Notes on a minibinder against a methyltransferase DNA-binding domain protein

The surface covered by the binder centered on a helical stretch of the target bearing isoleucines, a phenylalanine and a tryptophan. Around this nonpolar patch lay loops and helices rich in lysine and arginine. The target was a methylated-DNA-[protein]-cysteine S-methyltransferase DNA binding domain-containing protein, and the binder was a 63-residue design with two helices, a connecting loop and a C-terminal tail. All structures and binding outcomes here were computed predictions, not experimental measurements.

Target sequence: MAKPRKTWREKLLDSKGLPKVAVIEGKLSKRWGEGTVAIPAPREVDEIMKAVPKGRLITTKEIQTKVAQKHNATMGCPICCGIFAWIAAHAADEAETEGAKRITPYWRTLKSGGELNPKFPGGVEKLTVRLEAEGHRVVVKGKKWIVADYESRLVSSDLSDQAQPTGRVSSRGQPAKSAGRGR

Starting binder sequence: PPNFSPEDEERIRALVRFLADDPDEFGGGGSGDPAEDARRLEEALRRLWPIIKPYVPPPEELQ

Co-folded model of the target and the binder:
Amino acid sequence: MAKPRKTWREKLLDSKGLPKVAVIEGKLSKRWGEGTVAIPAPREVDEIMKAVPKGRLITTKEIQTKVAQKHNATMGCPICCGIFAWIAAHAADEAETEGAKRITPYWRTLKSGGELNPKFPGGVEKLTVRLEAEGHRVVVKGKKWIVADYESRLVSSDLSDQAQPTGRVSSRGQPAKSAGRGR
Amino acid sequence: PPNFSPEDEERIRALVRFLADDPDEFGGGGSGDPAEDARRLEEALRRLWPIIKPYVPPPEELQ
């Protein structure tokens, strides 16, 4: 007997005790290092993805860094951030199918190395159409679909502002390489 | 130790398979052994299951 399914948007909005910050213990500390891990609410990941403007990109590692910073943790949970980005992408697709005009721009969220996530709605072909409409170039290397020069287009990249040299002297900019994965 | 229902065990294993092709993405990579990376991912997912269960679609929707 089939159980009622939550819609993607229902999954996105149901926080059920999240966010949480936990101490990294046991076998996880050998893999993730010592410290704390933030487990975000799904809506927090969606909000980060929504904030990426047209022409810019974010990786799941940068989402993890933003989650860690918001919650004063050593790292954001890579598993939960990945799952919640995937939920947010499908929730956006669900809303678009039902007529929403503004949706979370999930095509701007990439895997490590600038790779398109084939698990997002429409797969790499639809993602490529959306990304190329925003001035990005997608290339295929083996089985991976990658945004060429994606690092210069990250929201965390100083190079993304070359057309307006802002003198971002503080460079909010922890080096992009400090995005949350070394703890 | 948690005793997951047979339905939840199936859901966890499907999610491990769904995520295991991206081991670097989920913090379990870098061992050089795909079987060990999948085991590490499963261990982490089992610890997180009570938190993430409401957000995991049924196995037939995982692609």

In the starting model, binder Phe26, Leu41, Leu45 and Leu48 gathered around target Ile79, while binder Phe18, Pro57 and Leu62 met target Trp86. A script chose the mutations, all in the binder. Each mutant was built on the running best, initially the starting design, and compared with it.

Glu43Arg ranked about level with the starting design and was not kept. On the binder's second helix, Glu43 had rested against target Lys27 and formed a salt bridge with target Arg31. The arginine held no lasting contact, as might be expected of a positive side chain facing positive neighbors. That salt bridge apparently counted for little.

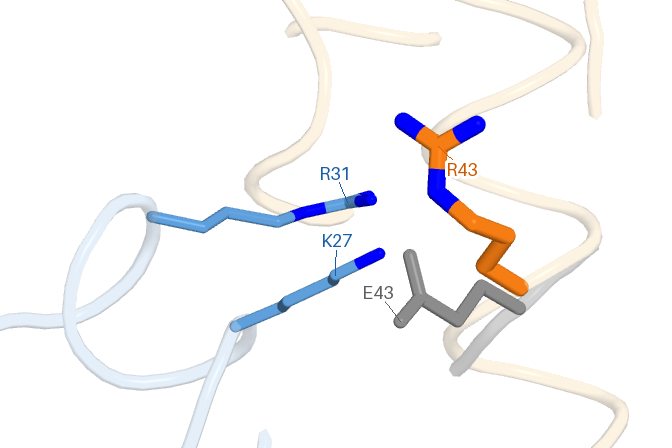
Glu43Arg beside target Lys27 and Arg31, with the old side chain in gray, the new one in orange and target residues in blue. Here and below, any dashes link polar atoms that lie close in one sampled model; some don't hold up in repeat predictions, and the text doesn't count them.

Glu25Asp made no appreciable difference to the prediction and was set aside. From the connecting loop, binder Glu25 had hydrogen-bonded to target Thr60 and Ser112, including the serine's backbone, and lain against target Lys111. Aspartate, one methylene shorter, gave up these contacts and only grazed target Gln64 and Pro78. The hydrogen bonds seemed dispensable, perhaps because water could replace them.

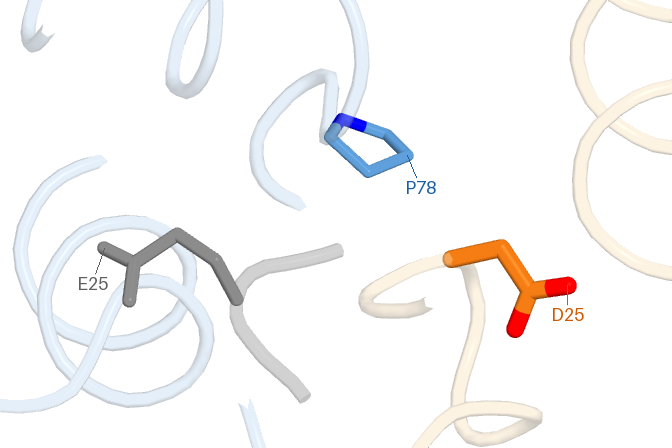
Glu25Asp near target Pro78, with the old binder laid onto the new pose.

Glu25Trp with Phe26Ile was neither favored nor disfavored by the calculation. Binder Trp25 lost the glutamate's hydrogen bonds and brushed target Pro78 and Ile79. Binder Ile26 left the phenylalanine's place against target Ile79 and only skimmed target Trp32 and Pro78. The pose shifted, and binder Asp24 gained a hydrogen bond to target Thr60, possibly offsetting the losses. Neither mutation was retained.

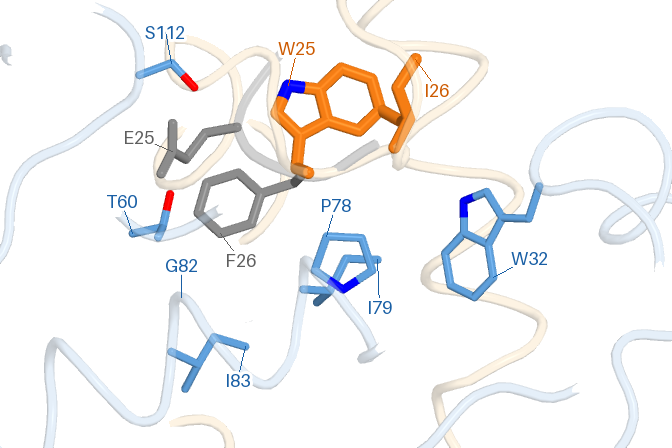
Glu25Trp and Phe26Ile with target Trp32, Thr60, Pro78 and Ile79.

With Arg39Gln, the ranking stayed essentially where it was, and so did the running best. Binder Arg39, on the second helix, had held its positive charge close to target Lys27. The neutral glutamine removed that pairing but found no steady partner. Any repulsion had probably been mild, since long, flexible side chains can move apart.

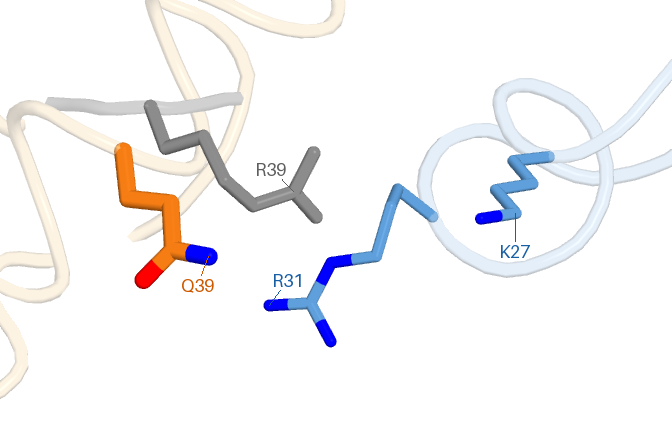
Arg39Gln with target Lys27 and Arg31.

Tyr55Trp came out about even and was not carried forward. Late in the second helix, binder Tyr55 had nestled against target Asp14, Leu18, Pro42 and Phe84, hydrogen-bonding to the target backbone at Asp14 and Ser15. Tryptophan preserved the packing and the bond to Asp14, and spread onto target Ser15 and Lys16. The site appeared to accept either aromatic side chain, each able to donate a hydrogen bond, without rewarding the larger one.

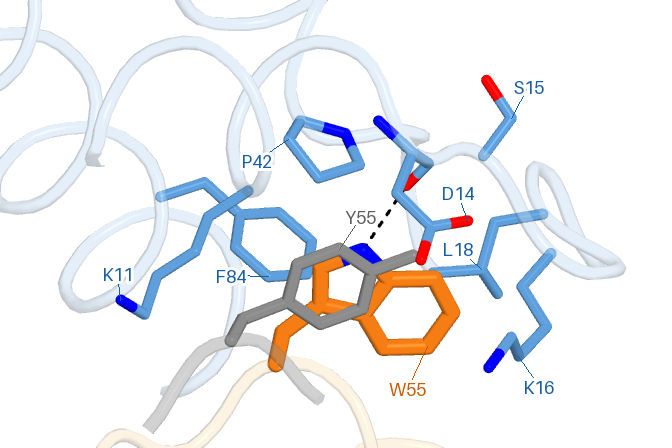
Tyr55Trp among target Asp14, Ser15, Lys16, Leu18, Pro42 and Phe84.

Leu45Pro together with Glu61Tyr ranked lower and was dropped. Binder Pro45 still touched target Ile79, as the leucine had, but proline lacks the amide hydrogen that helical bonding uses and may have strained the second helix. In the binder's tail, Glu61 had been salt-bridged to target Arg5. The tyrosine lay against target Trp86 instead, and binder Leu62 lost contact with that ring. Either mutation could have been responsible.

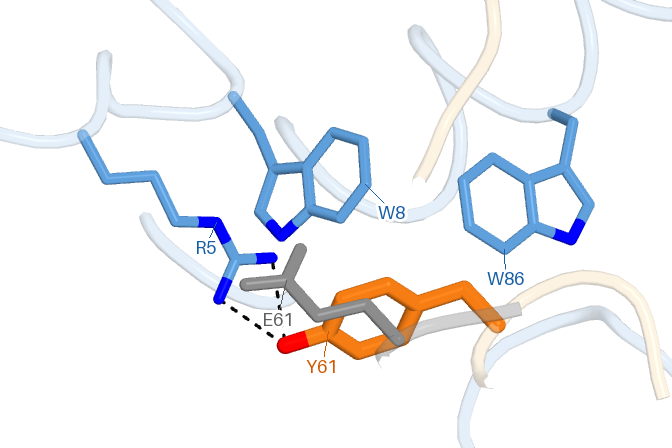
Glu61Tyr with target Arg5, Trp8 and Trp86.

Asp22Gln was expected neither to help nor to hurt, and the running best stood. Binder Asp22, in the connecting loop, had both leaned on target Lys111 and formed a salt bridge with it. Glutamine kept the contact without the charge pairing, which suggested that a negative charge was not required here.

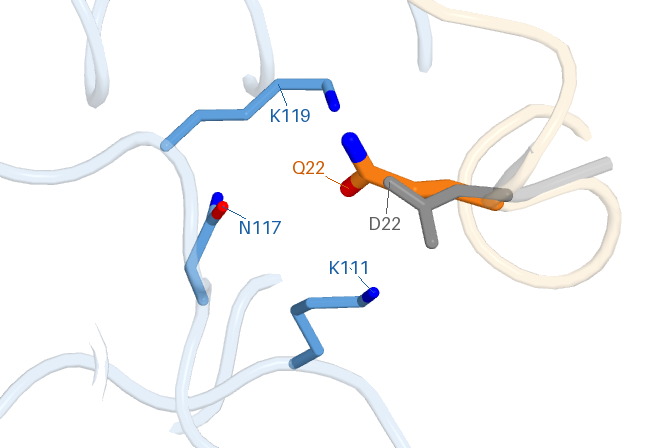
Asp22Gln near target Lys111, Asn117 and Lys119.

Phe26Val ranked about the same and was not adopted. The smaller valine gave up target Ile79, but its backbone hydrogen-bonded to target Trp32. Binder Glu25 lost contacts with target Thr60, Lys111 and the Ser112 backbone while forming a backbone hydrogen bond with target Ile79, and binder Asp24 hydrogen-bonded to target Ser112. The binder's loop seemed able to trade one set of contacts for another.

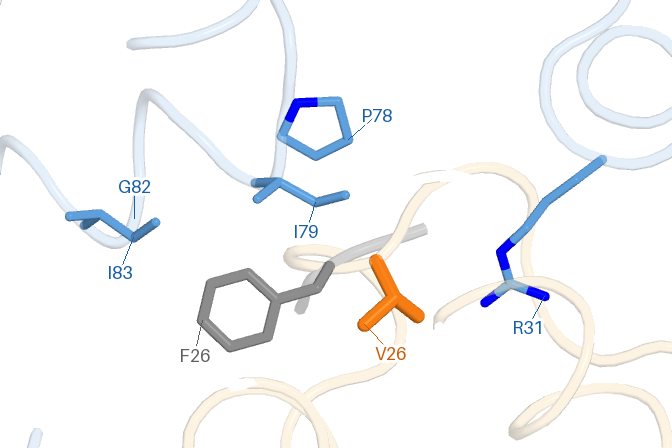
Phe26Val with target Arg31, Pro78, Ile79, Gly82 and Ile83.

Phe18Leu with Ile52Glu came out far behind in the prediction and was discarded. The mutant could not be placed reliably on the target, so its contacts were unknown. Beforehand, Phe18 on the binder's first helix had lain against target Trp86 and Lys119, while Ile52 on the second had just reached target Cys80 and Ile83. Losing an aromatic ring and putting a charge beside a nonpolar patch were both plausible causes, but they were not tested separately.

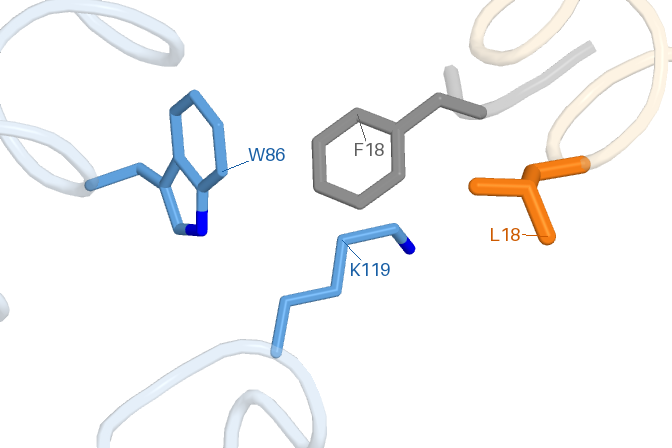
Phe18Leu beside target Trp86 and Lys119, with the mutant laid onto the earlier design's pose.

Glu43Ser with Pro57Leu was disfavored by the calculation and left behind. Binder Ser43 lost the contacts with target Lys27 and Arg31. In the binder's tail, Pro57 had sat against target Trp8 and Trp86, whereas leucine met target Ile83 and Ile87. Since Glu43Arg had shed the same contacts as the serine without a penalty, losing the proline's fit against the tryptophans seemed the likelier cause, though it was not isolated.

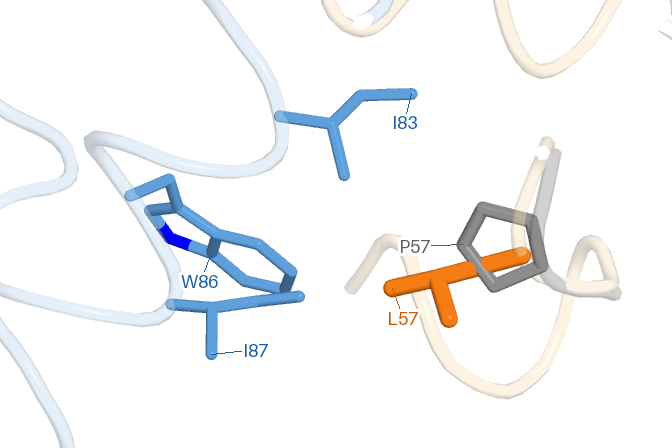
Pro57Leu with target Ile83, Trp86 and Ile87, the old binder laid onto the new pose.

Asp24Glu with Pro54Asp ranked higher and became the running best. In the binder's loop, Asp24 had grazed target Arg181, and the glutamate had no steady partner. On the second helix, binder Pro54 had scarcely reached target Lys16, while aspartate settled against it in a salt bridge. That pairing, or relief from a proline in a helix, may have contributed, but neither mutation was tested alone.

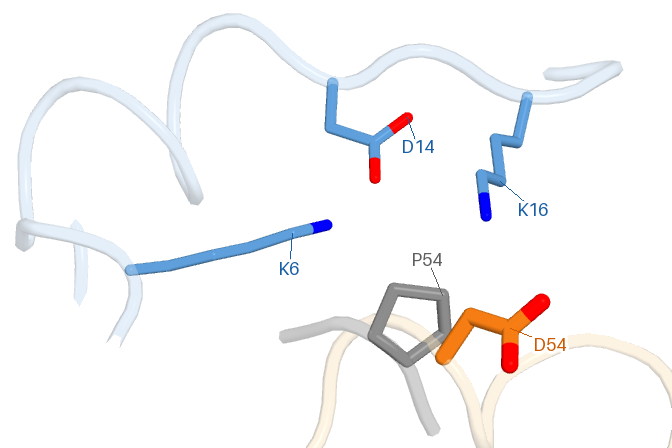
Pro54Asp with target Lys6, Asp14 and Lys16.

Asp22Trp with Leu62Gly was expected to hurt greatly and was rejected. In the running best, binder Asp22 had salt bridges to target Lys111 and Lys119, though it sat near the like-charged target Glu115. Tryptophan instead pressed against target Gly82, Lys111 and Asn117. Binder Gly62 lost the leucine's contact with target Trp86, and binder Glu61 lost a salt bridge to target Lys11. Added bulk in the loop, a loosened tail, or both could explain the fall.

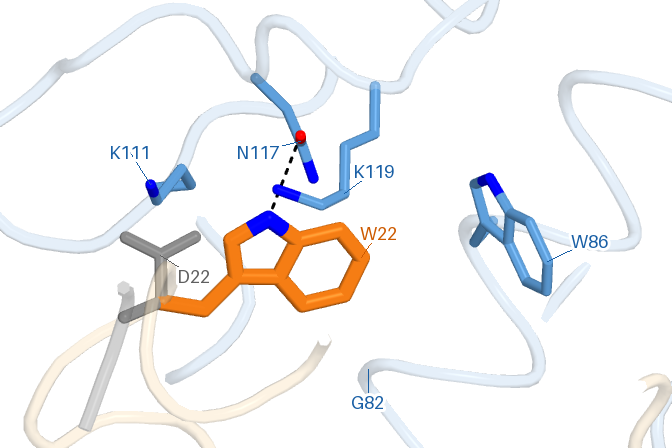
Asp22Trp with target Gly82, Trp86, Lys111, Asn117 and Lys119.

Glu25Gln left the ranking essentially unchanged and was not kept. The binder's glutamine, as long as glutamate but uncharged, retained the hydrogen bond to target Thr60 and the contact with target Lys111 but released target Ser112. Again, those bonds to the serine appeared optional.

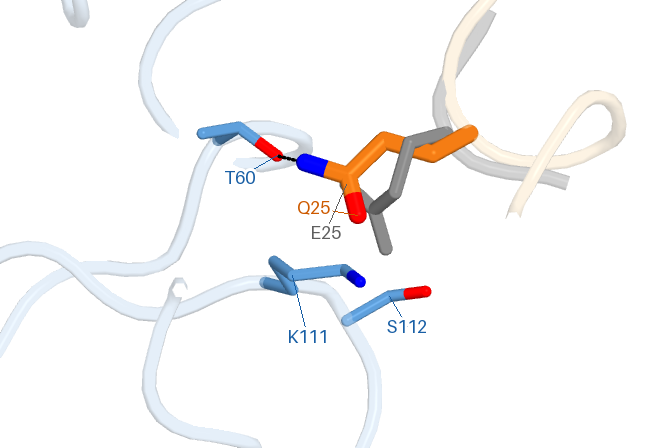
Glu25Gln with target Thr60, Lys111 and Ser112.

Leu48Tyr with Asp54Glu came out level, leaving the running best in place. On the second helix, binder Leu48 had touched target Ile79, whereas tyrosine reached target Leu28, Trp32, Ile39 and Cys77. Binder Glu54 stayed against target Lys16 without the salt bridge. The broader packing and the lost charge pairing may have cancelled, or both may have mattered little.

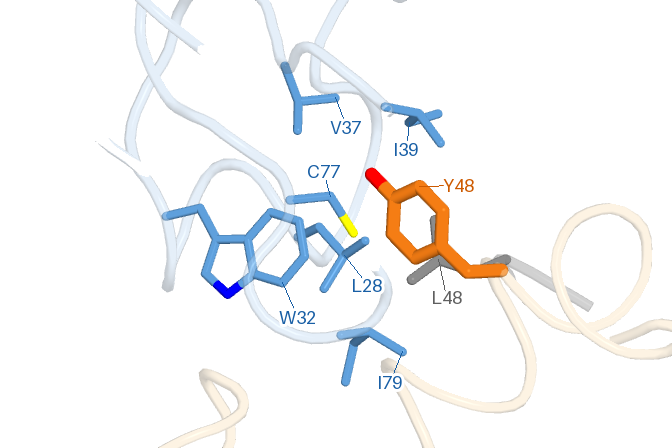
Leu48Tyr among target Leu28, Trp32, Ile39, Cys77 and Ile79.

Glu25Pro with Phe26Leu came out behind in the prediction and was dropped. Binder Pro25 exchanged the bonds to target Thr60 and Ser112 for contact with target Pro78 and Ile79 and a backbone hydrogen bond to target Trp32. Binder Leu26 left target Ile79 and only brushed target Arg31 and Trp32, while binder Asp22 lost its salt bridges. Both positions had tolerated other substitutions, so proline's rigidity may have restricted how the loop could adapt, though the leucine's part could not be separated.

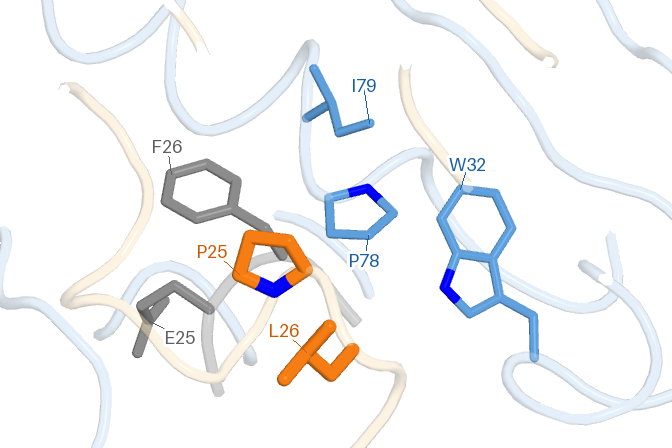
Glu25Pro and Phe26Leu with target Trp32, Pro78 and Ile79, the old binder laid onto the new pose.

Phe26Tyr was favored by the calculation and joined the running best. The tyrosine kept the ring against target Ile79 and extended to target Gly82. Elsewhere, binder Pro57 gained contact with target Ile87, while binder Asp22 lost its salt bridge to target Lys119. The gain belonged to this single mutation, perhaps through a better fit along the target helix.

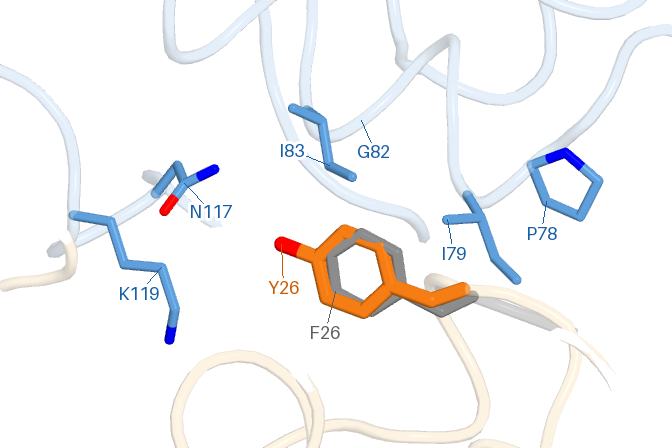
Phe26Tyr with target Pro78, Ile79, Gly82 and Ile83.

Gly28Phe with Ile52Leu ranked much the same as the running best and was set aside. In the binder's loop, Gly28 had lacked a steady contact, whereas phenylalanine lay against target Leu28, Arg31, Trp32 and Ile79. Binder position 52 stayed nonpolar and moved from target Cys80 to Ile83. The added packing brought no net predicted benefit.

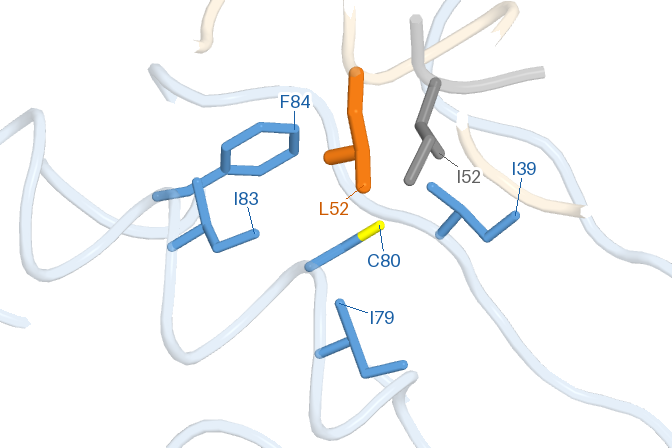
Ile52Leu with target Ile39, Ile79, Cys80, Ile83 and Phe84.

Ala20Glu with Gly28Val came out ahead in the prediction, and both were kept. Binder position 20, on the first helix, had no lasting partner on the target before or after, and binder Val28 only skimmed target Arg31 and Trp32, so direct contacts did not explain the result. The effect may have been indirect: binder Leu19 met target Ile83, binder Glu43 salt-bridged target Lys27, and binder Tyr26 gained a backbone hydrogen bond to target Trp32 while leaving target Gly82.

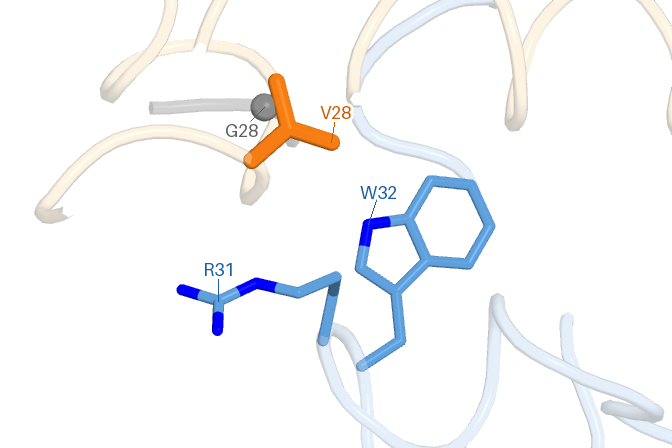
Gly28Val beside target Arg31 and Trp32.

That mutant was the overall best. It carried Ala20Glu, Asp24Glu, Phe26Tyr, Gly28Val and Pro54Asp, ranked far higher than the start, and had a confidently predicted interface.

Final binder sequence: PPNFSPEDEERIRALVRFLEDDPEEYGVGGSGDPAEDARRLEEALRRLWPIIKDYVPPPEELQ

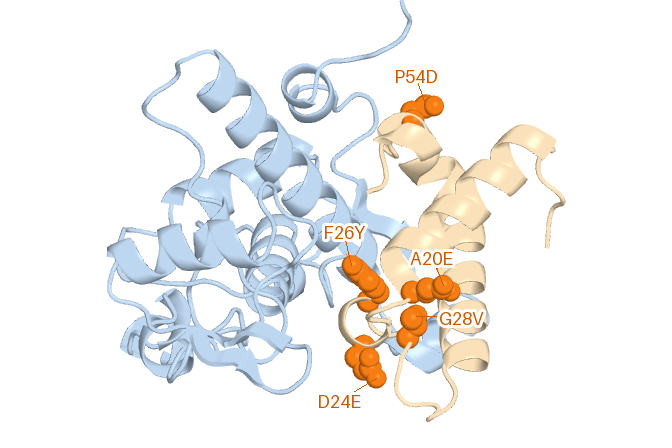
The final complex, with the target in pale blue, the binder in pale orange and side chains that differ from the start as orange spheres.

The predictions favored a binder that covered the target's nonpolar center: binder Tyr26, Leu41, Leu45 and Leu48 around target Ile79, binder Leu15 and Leu19 on target Ile83, and binder Phe18, Pro57 and Leu62 around target Trp86. An aromatic hydrogen-bond donor suited binder position 55. Acidic binder residues at 21, 54 and 61 complemented the basic rim, although the salt bridges from 22 and 43 and the hydrogen bonds from 25 appeared individually dispensable. The changes to avoid, each disfavored by the calculation only as part of a pair, were proline at binder position 25 or 45, glutamate at 52, tryptophan at 22, and the replacements tried for binder Phe18, Pro57, Glu61 and Leu62.